# Design review: a nanobody against a Photobacterium ASCH domain protein

The nanobody covers a mixed surface on its target, an ASCH domain-containing protein from Photobacterium. Hydrophobic side chains from a helix form one side, a loop bearing a tyrosine and two glutamates forms another, and two arginines add positive charge. All structures and binding outcomes here come from computation, not experiment.

Target sequence: MLKMAIIDLLFLSRFEEDILAGKKTITIRDEADSHYEVGSRVNGVIYEESRVFCQLDITGVEPVSIDALNQSHAERENMPLSVLKDVLEEIYPKTRDLYVVSFQLVAK

Starting binder sequence: EVQLVESGGGLVQPGRSLTLSCAASGFTYPIEMMGWYRQAPGKQRELVAAITDGGTNYADSVKGRFTISRDNAKNSIYLQMNSLRPEDTALYYCAAAASAFPDAYWGQGTQVTVSS

In silico complex, binder last:
């Protein structure tokens, strides 16, 4: 079975500054967008412009339920935990099977 | 409950046109971005066209052939796809992001197949 190589990790433009500053080091995705290879290097790409803005090393891909999200996740997403949980419940009301994709900004 | 409902996909011959529609509902925060993305077999999902308050962006491969538009009163976007080619065959996803969202929300997609 062929596996598609994932070379881009897409972000909303408002997160560019946080990622470049090291304030955002995870992104929470559903199963369909969770097939990143730990140890690989990917492009950080802006959704709205299809623009590469950085390189990221994938350091982890771990399953999580919304109920199991904690303060560490919230800090690494750079948003309050209660807001993070509320928004994810709004987005994914039918699934609890989410993934924490962890990354580290590659130095220039 | 947030929903994005895509429609308008189908099987068409090369050179023909299709219009995709996407209706957003259930967003409690203002929607800041909507867009169309596509995934062909064996490939990653890629941008087709996005629309924000700052304007529109298109993938180079569709410029001049595809046009994104928005009806703010209906929280809907459309993709007019002209001069379709076999390489445009893909599952087309609508995506939206509101001001509080940590990431974009994705619809389930509508299939576009361009084949003779």
């Amino acid at each position: 079975m062929l596996k598609m190589a994932i070379i881009d990790l897409l972000f909303l433009s408002r997160f560019e500054e946080d990622i470049l500053a090291g304030k955002k080091t995870i992104t929470i995705r559903d199963e369909a967008d969770s097939h990143y290879e730990v140890g690989s290097r990917v492009n950080g790409v802006i959704y709205e412009e299809s623009r590469v803005f950085c390189q990221l090393d994938i350091t982890g891909v771990e399953p999580v339920s919304i109920d199991a999200l904690n303060q560490s996740h919230a800090e690494r997403e750079n948003m309050p935990l209660s807001v993070l949980k509320d928004v994810l419940e709004e987005i994914y009301p039918k699934t609890r099977d989410l993934y924490v994709v962890s990354f580290q900004l590659v130095a220039k | 409950e947030v929903q994005l409902v895509e429609s308008g996909g189908g099987l068409v011959q090369p050179g023909r046109s299709l219009t995709l529609s996407c209706a957003a509902s259930g967003f409690t925060y203002p929607i800041e971005m909507m867009g169309w993305y596509r995934q062909a077999p064996g490939k990653q999902r890629e941008l087709v066209a996005a629309i924000t308050d700052g304007g529109t962006n298109y993938a180079d491969s569709v410029k001049g052939r595809f046009t994104i538009s928005r009806d703010n009163a209906k929280n809907s976007i459309y993709l007019q796809m002209n001069s379709l080619r076999p390489e445009d065959t893909a599952l087309y996803y609508c995506a939206a992001a509101a001001s509080a969202f940590p990431d974009a929300y994705w619809g389930q997609g509508t299939q576009v197949t361009v084949s003779s």

Numbering runs sequentially along each chain, without an antibody scheme. The binder's CDR3 loop spans target Arg14, Arg29, Tyr47, Val87 and Ile91, while its CDR2 and framework meet the target loop around Glu48. Each candidate is compared with the parent sequence, the best design at that point, and every replacement is in the binder.

## 1. Ala50→Lys/Asn57→His

In CDR2, Ala50 rests against target Glu48, and Asn57 hydrogen-bonds to that glutamate's backbone. If Ala50→Lys/Asn57→His is introduced, binding is predicted to weaken greatly. No reliable pose emerges. Lysine complements the loop's charge but may be too long for the space, although the histidine could also contribute.

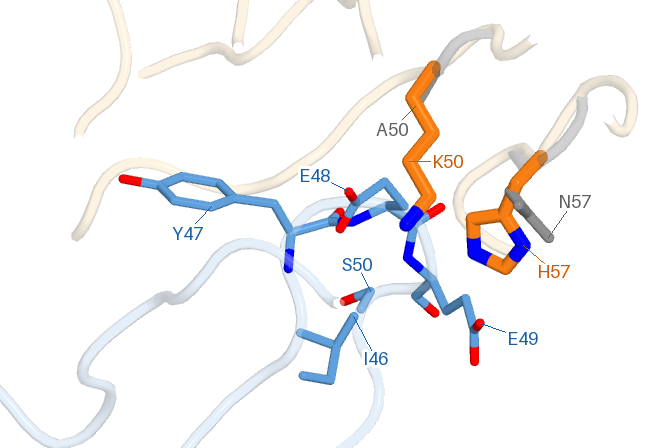
Ala50→Lys/Asn57→His is laid onto the parent pose beside target Ile46 to Ser50, with old side chains gray, new ones orange and target residues blue. Here and below, any dashes link polar atoms that lie close in one sampled model; the discussion ignores those that don't recur across predictions.

## 2. Asn57→Arg/Ala100→Glu

Binder Asn57 bonds to the backbone of target Glu48, while Ala100 in CDR3 grazes target Arg14, Met79 and Val87. Where both replacements are made, predicted affinity slips. The binder's placement becomes uncertain, so neither can be singled out. Adding charges near opposite charges on the target is apparently not enough.

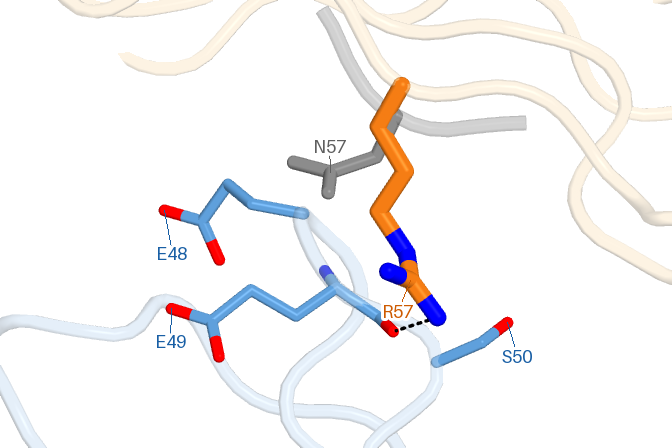
Asn57→Arg is shown with target Glu48, Glu49 and Ser50.

## 3. Ala50→Arg

Binder Ala50, which lies against target Glu48, now changes alone. Ala50→Arg appears to impair modelled binding severely, and it leaves no dependable pose. Both candidates with a long, basic residue here fare badly, suggesting that crowding outweighs any attraction to the acidic loop.

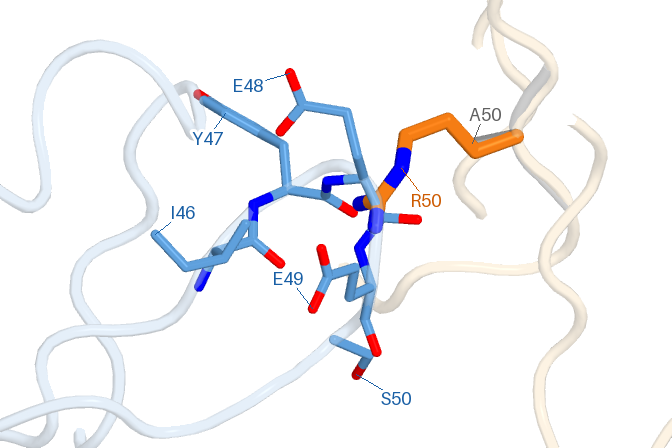
Ala50→Arg is laid onto the parent pose beside target Ile46 to Ser50.

## 4. Ala98→Ser/Phe101→Ser

Both CDR3 residues hydrogen-bond through their backbones to target Arg14, and Phe101 also covers target Val87 and Ile91. If the two serines are introduced, binding is expected to stay about the same. The backbone bonds, which need no particular side chain, survive, but the ring's hydrophobic packing disappears. The parent sequence is unchanged.

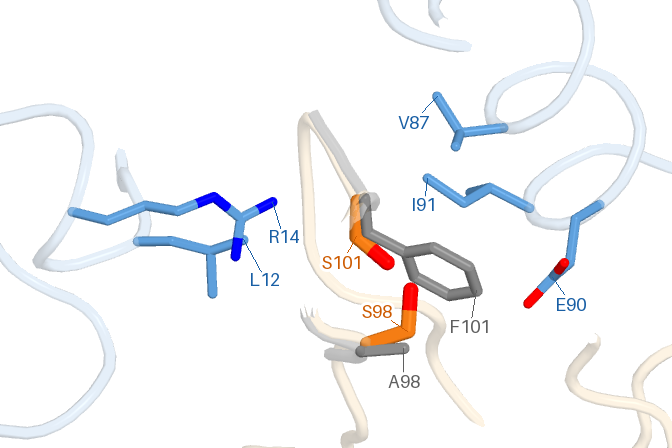
Ala98→Ser/Phe101→Ser is shown with target Leu12, Arg14, Val87, Glu90 and Ile91.

## 5. Phe101→Ser

This candidate removes the ring from target Val87 and Ile91 while keeping binder Ala98. Where Phe101→Ser is made alone, computed affinity falls, and the pose is unresolved. Lost hydrophobic packing is a plausible cost. Comparison with candidate 4 implies that binder Ser98 compensates, though the contacts do not show how.

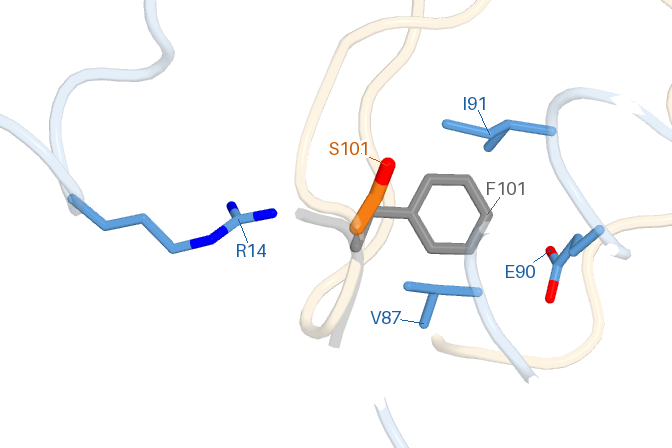
Phe101→Ser is shown with target Arg14, Val87, Glu90 and Ile91.

## 6. Phe101→Leu

The same ring over target Val87 and Ile91 gives way to a branched aliphatic side chain. Phe101→Leu appears to impair predicted binding sharply. The binder cannot be placed with confidence. Since leucine costs more than serine, hydrophobicity alone cannot explain this position, and shape may matter.

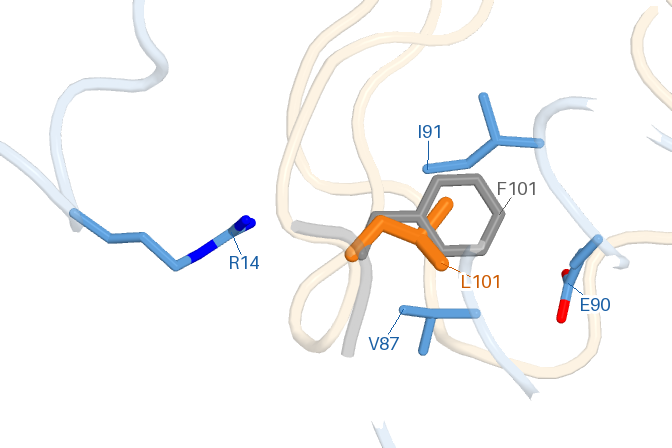
Phe101→Leu is shown with target Arg14, Val87, Glu90 and Ile91.

## 7. Asp103→Trp

Asp103 in CDR3 forms a salt bridge with target Arg29 and a hydrogen bond with target Tyr47, but sits near the like charge of target Asp33. If tryptophan is introduced, binding is predicted to weaken. No trustworthy pose results. Giving up the carboxylate's interactions and adding bulk probably costs more than relieving the repulsion gains.

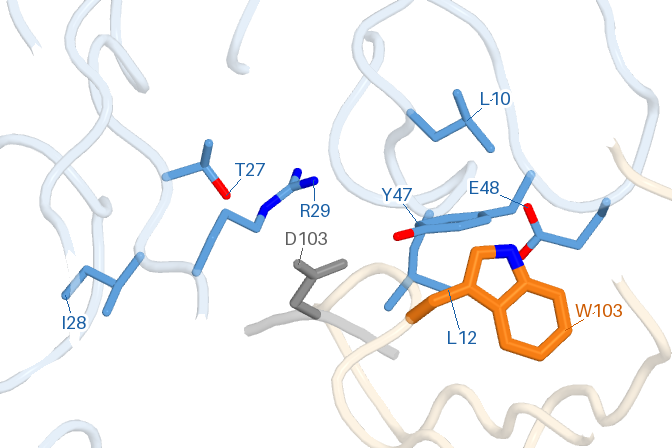
Asp103→Trp is laid onto the parent pose near target Leu12, Thr27, Arg29 and Tyr47.

## 8. Gly26→Met

Gly26 in CDR1 only brushes target Glu90. Where Gly26→Met is made, modelled affinity is preserved. Methionine makes equally marginal contact, probably because this position lies at the rim of the interface. It is not carried forward.

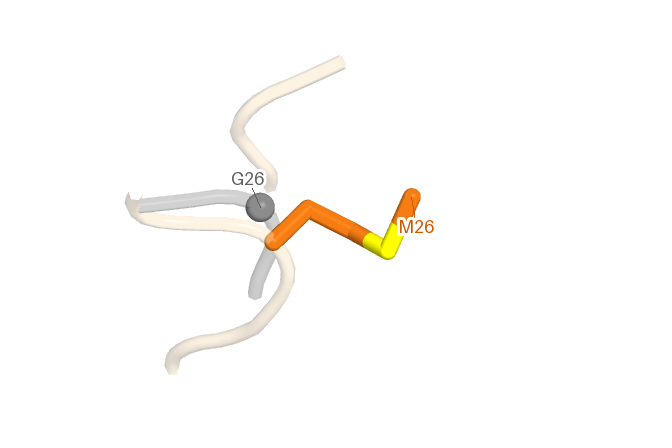
Gly26→Met is shown with no target residue close enough to draw.

## 9. Tyr105→Ile

Tyr105, at the end of CDR3, leans on target Ile91. Tyr105→Ile appears to improve predicted binding and enters the parent sequence. Isoleucine keeps that contact, and a smaller aliphatic side chain may fit it more comfortably. Elsewhere, binder Tyr37 gains contact with target Leu10, while binder Glu1 loses its salt bridge to target Lys94.

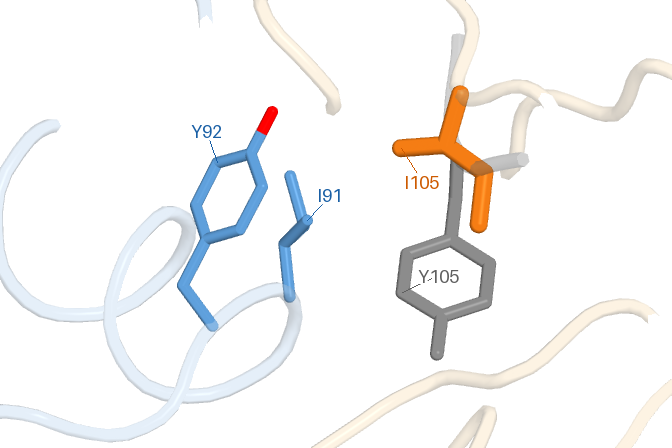
Tyr105→Ile is shown with target Ile91 and Tyr92.

## 10. Met33→Leu/Phe101→Asp

Met33 in CDR1 touches target Tyr47 and Glu48, while binder Phe101 covers target Val87 and Ile91 and bonds to Arg14. If both replacements are introduced, binding is expected to weaken greatly. The model settles on no clear pose. A carboxylate facing a hydrophobic patch near target Glu90 is a likely liability, but its effect cannot be separated from the leucine's.

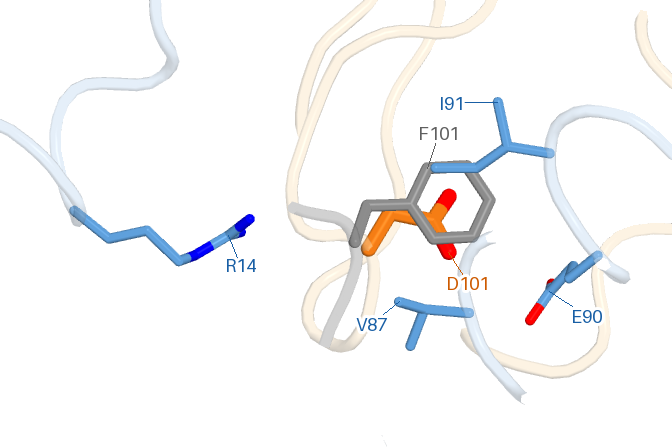
Phe101→Asp is shown with target Arg14, Val87, Glu90 and Ile91.

## 11. Ala100→Trp

Binder Ala100 scarcely reaches target Arg14, Met79 and Val87. Where Ala100→Trp is made, predicted affinity climbs, and the replacement is kept. The indole lies against target Met79, Pro80 and Val83, probably burying hydrophobic surface beyond alanine's reach. Binder Pro102 also gains contact with target Leu88, although binder Val2, Tyr29 and Tyr37 lose some packing.

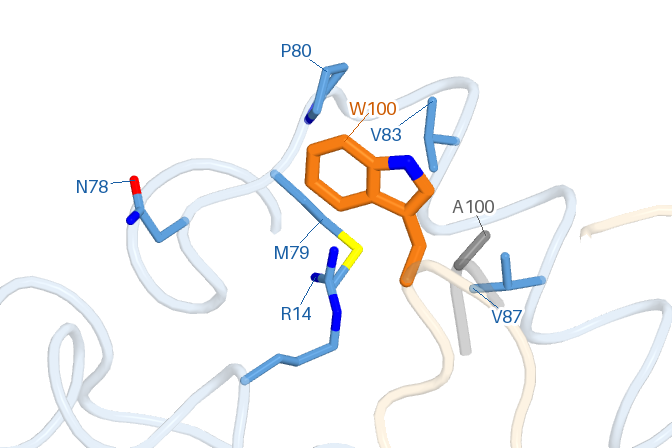
Ala100→Trp is shown with target Arg14, Met79, Pro80, Val83 and Val87.

## 12. Phe101→Ala/Ile105→Tyr

Binder Phe101 now rests on target Val87, Glu90 and Ile91, and binder Ile105 also meets Ile91. Phe101→Ala/Ile105→Tyr appears to impair computed binding. Alanine only skims the target, tyrosine retains the Ile91 contact, and binder Tyr29 gains a hydrogen bond to target Asp86. Both the missing phenyl ring and the reversal of candidate 9 could contribute.

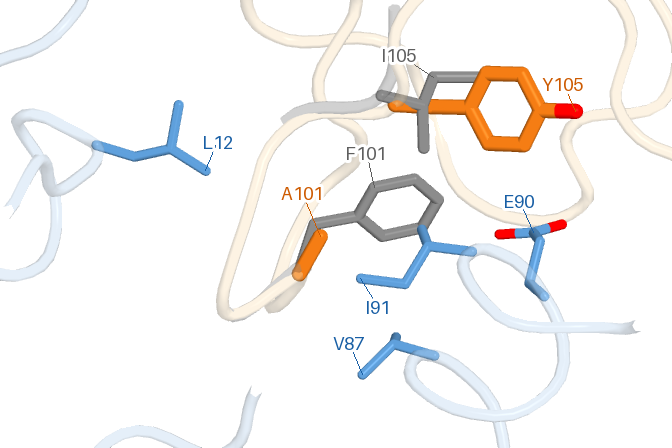
Phe101→Ala/Ile105→Tyr is shown with target Leu12, Val87, Glu90 and Ile91.

## 13. Ile105→Val

Binder Ile105, against target Ile91, is shortened by one carbon. If valine is introduced, binding is predicted to stay about the same. Valine still reaches Ile91, which may be all this position needs. Binder Asp103 gains a hydrogen bond to target Tyr92, while binder Pro102 loses its packing against target Leu88. The parent sequence keeps isoleucine.

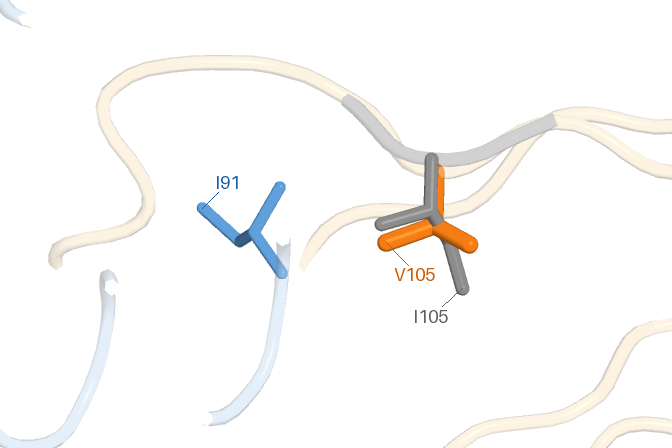
Ile105→Val is shown with target Ile91.

## 14. Ala104→Pro

Ala104 in CDR3 sits against target Tyr47. Where Ala104→Pro is made, modelled affinity rises, and proline joins the parent sequence. It touches the same tyrosine, so no new partner explains the gain. Its ring may fit the aromatic side chain well or restrain the loop in a suitable conformation.

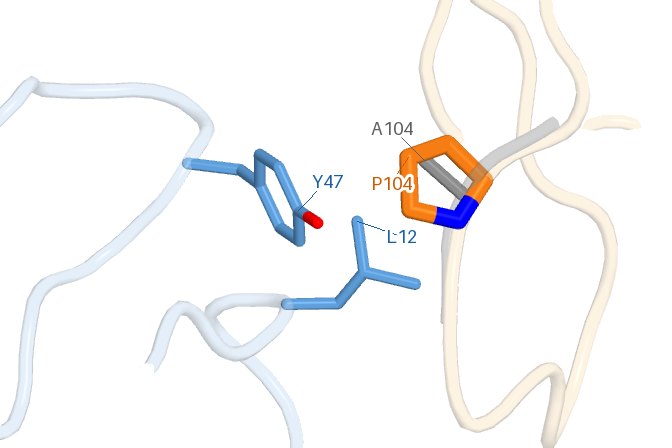
Ala104→Pro is shown with target Leu12 and Tyr47.

## 15. Thr28→Ser/Ser99→Thr

Thr28 in CDR1 hydrogen-bonds to target Glu90 through both backbone and side chain, while Ser99 in CDR3 lightly touches target Arg14 and Val87. The pair of replacements appears to improve predicted binding, and both are carried forward. Serine keeps the bonds to Glu90, and threonine remains peripheral. The contacts do not explain the gain, and neither change can be credited alone.

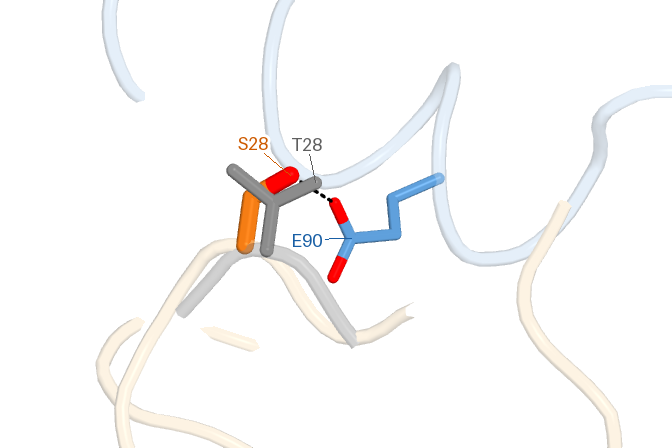
Thr28→Ser is shown with target Glu90.

## 16. Phe27→Asn/Pro102→Tyr

Phe27 in CDR1 grazes target Glu90, and Pro102 in CDR3 nestles against target Val87 and Leu88. If both replacements are introduced, binding is expected to weaken greatly. Yet tyrosine keeps those contacts, adds target Phe15, Ile28 and Met79, and hydrogen-bonds to the Ile28 backbone. Asparagine stays marginal. Binder Asp103 gains a bond to target Tyr92, and binder Tyr29 loses its packing against target Val87. The added contacts may come with crowding or lost loop rigidity, or removing Phe27 may unsettle CDR1.

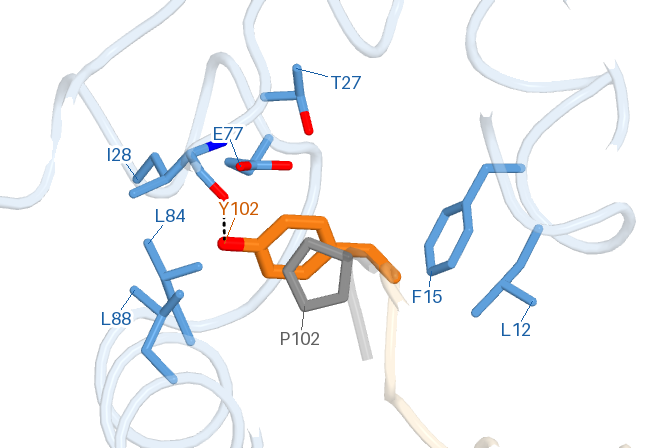
Pro102→Tyr is shown with target Phe15, Ile28, Glu77, Leu84 and Leu88.

## 17. Pro104→Arg

Binder Pro104 lies against target Tyr47. Where Pro104→Arg is made, computed affinity slips. Arginine still touches the tyrosine, but neighboring contacts shift. Binder Glu32, Ala97 and Trp100 gain packing, while binder Tyr37, Pro102 and Asp103 lose it against target Tyr47, Leu88 and Arg29, respectively. A long, flexible, charged side chain probably disturbs a fit that proline supports.

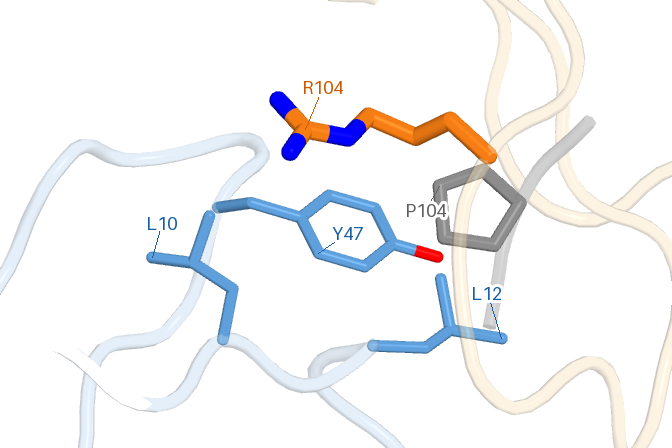
Pro104→Arg is shown with target Leu10, Leu12 and Tyr47.

## The best design and what the target wants

Candidate 15 is the best overall and is predicted to bind far better than the start, with a confidently modelled interface. It carries Thr28→Ser/Ser99→Thr/Ala100→Trp/Ala104→Pro/Tyr105→Ile.

Final binder sequence: EVQLVESGGGLVQPGRSLTLSCAASGFSYPIEMMGWYRQAPGKQRELVAAITDGGTNYADSVKGRFTISRDNAKNSIYLQMNSLRPEDTALYYCAAAATWFPDPIWGQGTQVTVSS

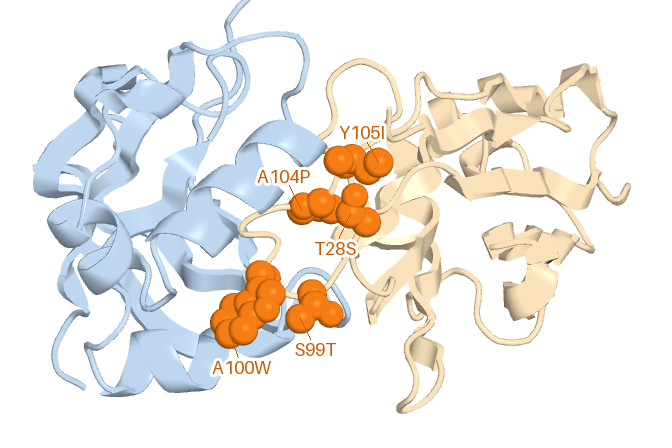
The whole final complex is shown with the target pale blue, the binder pale orange and side chains that differ from the start as orange spheres.

The predictions favor a hydrophobic CDR3 shaped to the target's helix. Binder Trp100 reaches target Met79 and Val83, Phe101 covers target Val87 and Ile91, and Pro102 meets target Val87 and Leu88. Isoleucine or valine suits binder position 105, against target Ile91. Proline is the preferred residue of those tried at 104, where it joins framework Tyr37 and Trp106 around target Tyr47.

The favored designs also keep their polar contacts: binder Asp103 with target Arg29 and Tyr47, a small hydroxyl side chain at binder position 28 with target Glu90, and binder Asn57 with the backbone of target Glu48. Binder Glu32 pairs with target Arg14, though no candidate tests it.

The predictions argue against long, basic residues at binder position 50, tryptophan at 103, arginine at 104, and serine or leucine alone at 101. Aspartate at 101 and tyrosine at 102 are suspect, but appear only in paired replacements. On this surface, a nearby opposite charge or a wider set of contacts does not by itself improve predicted binding.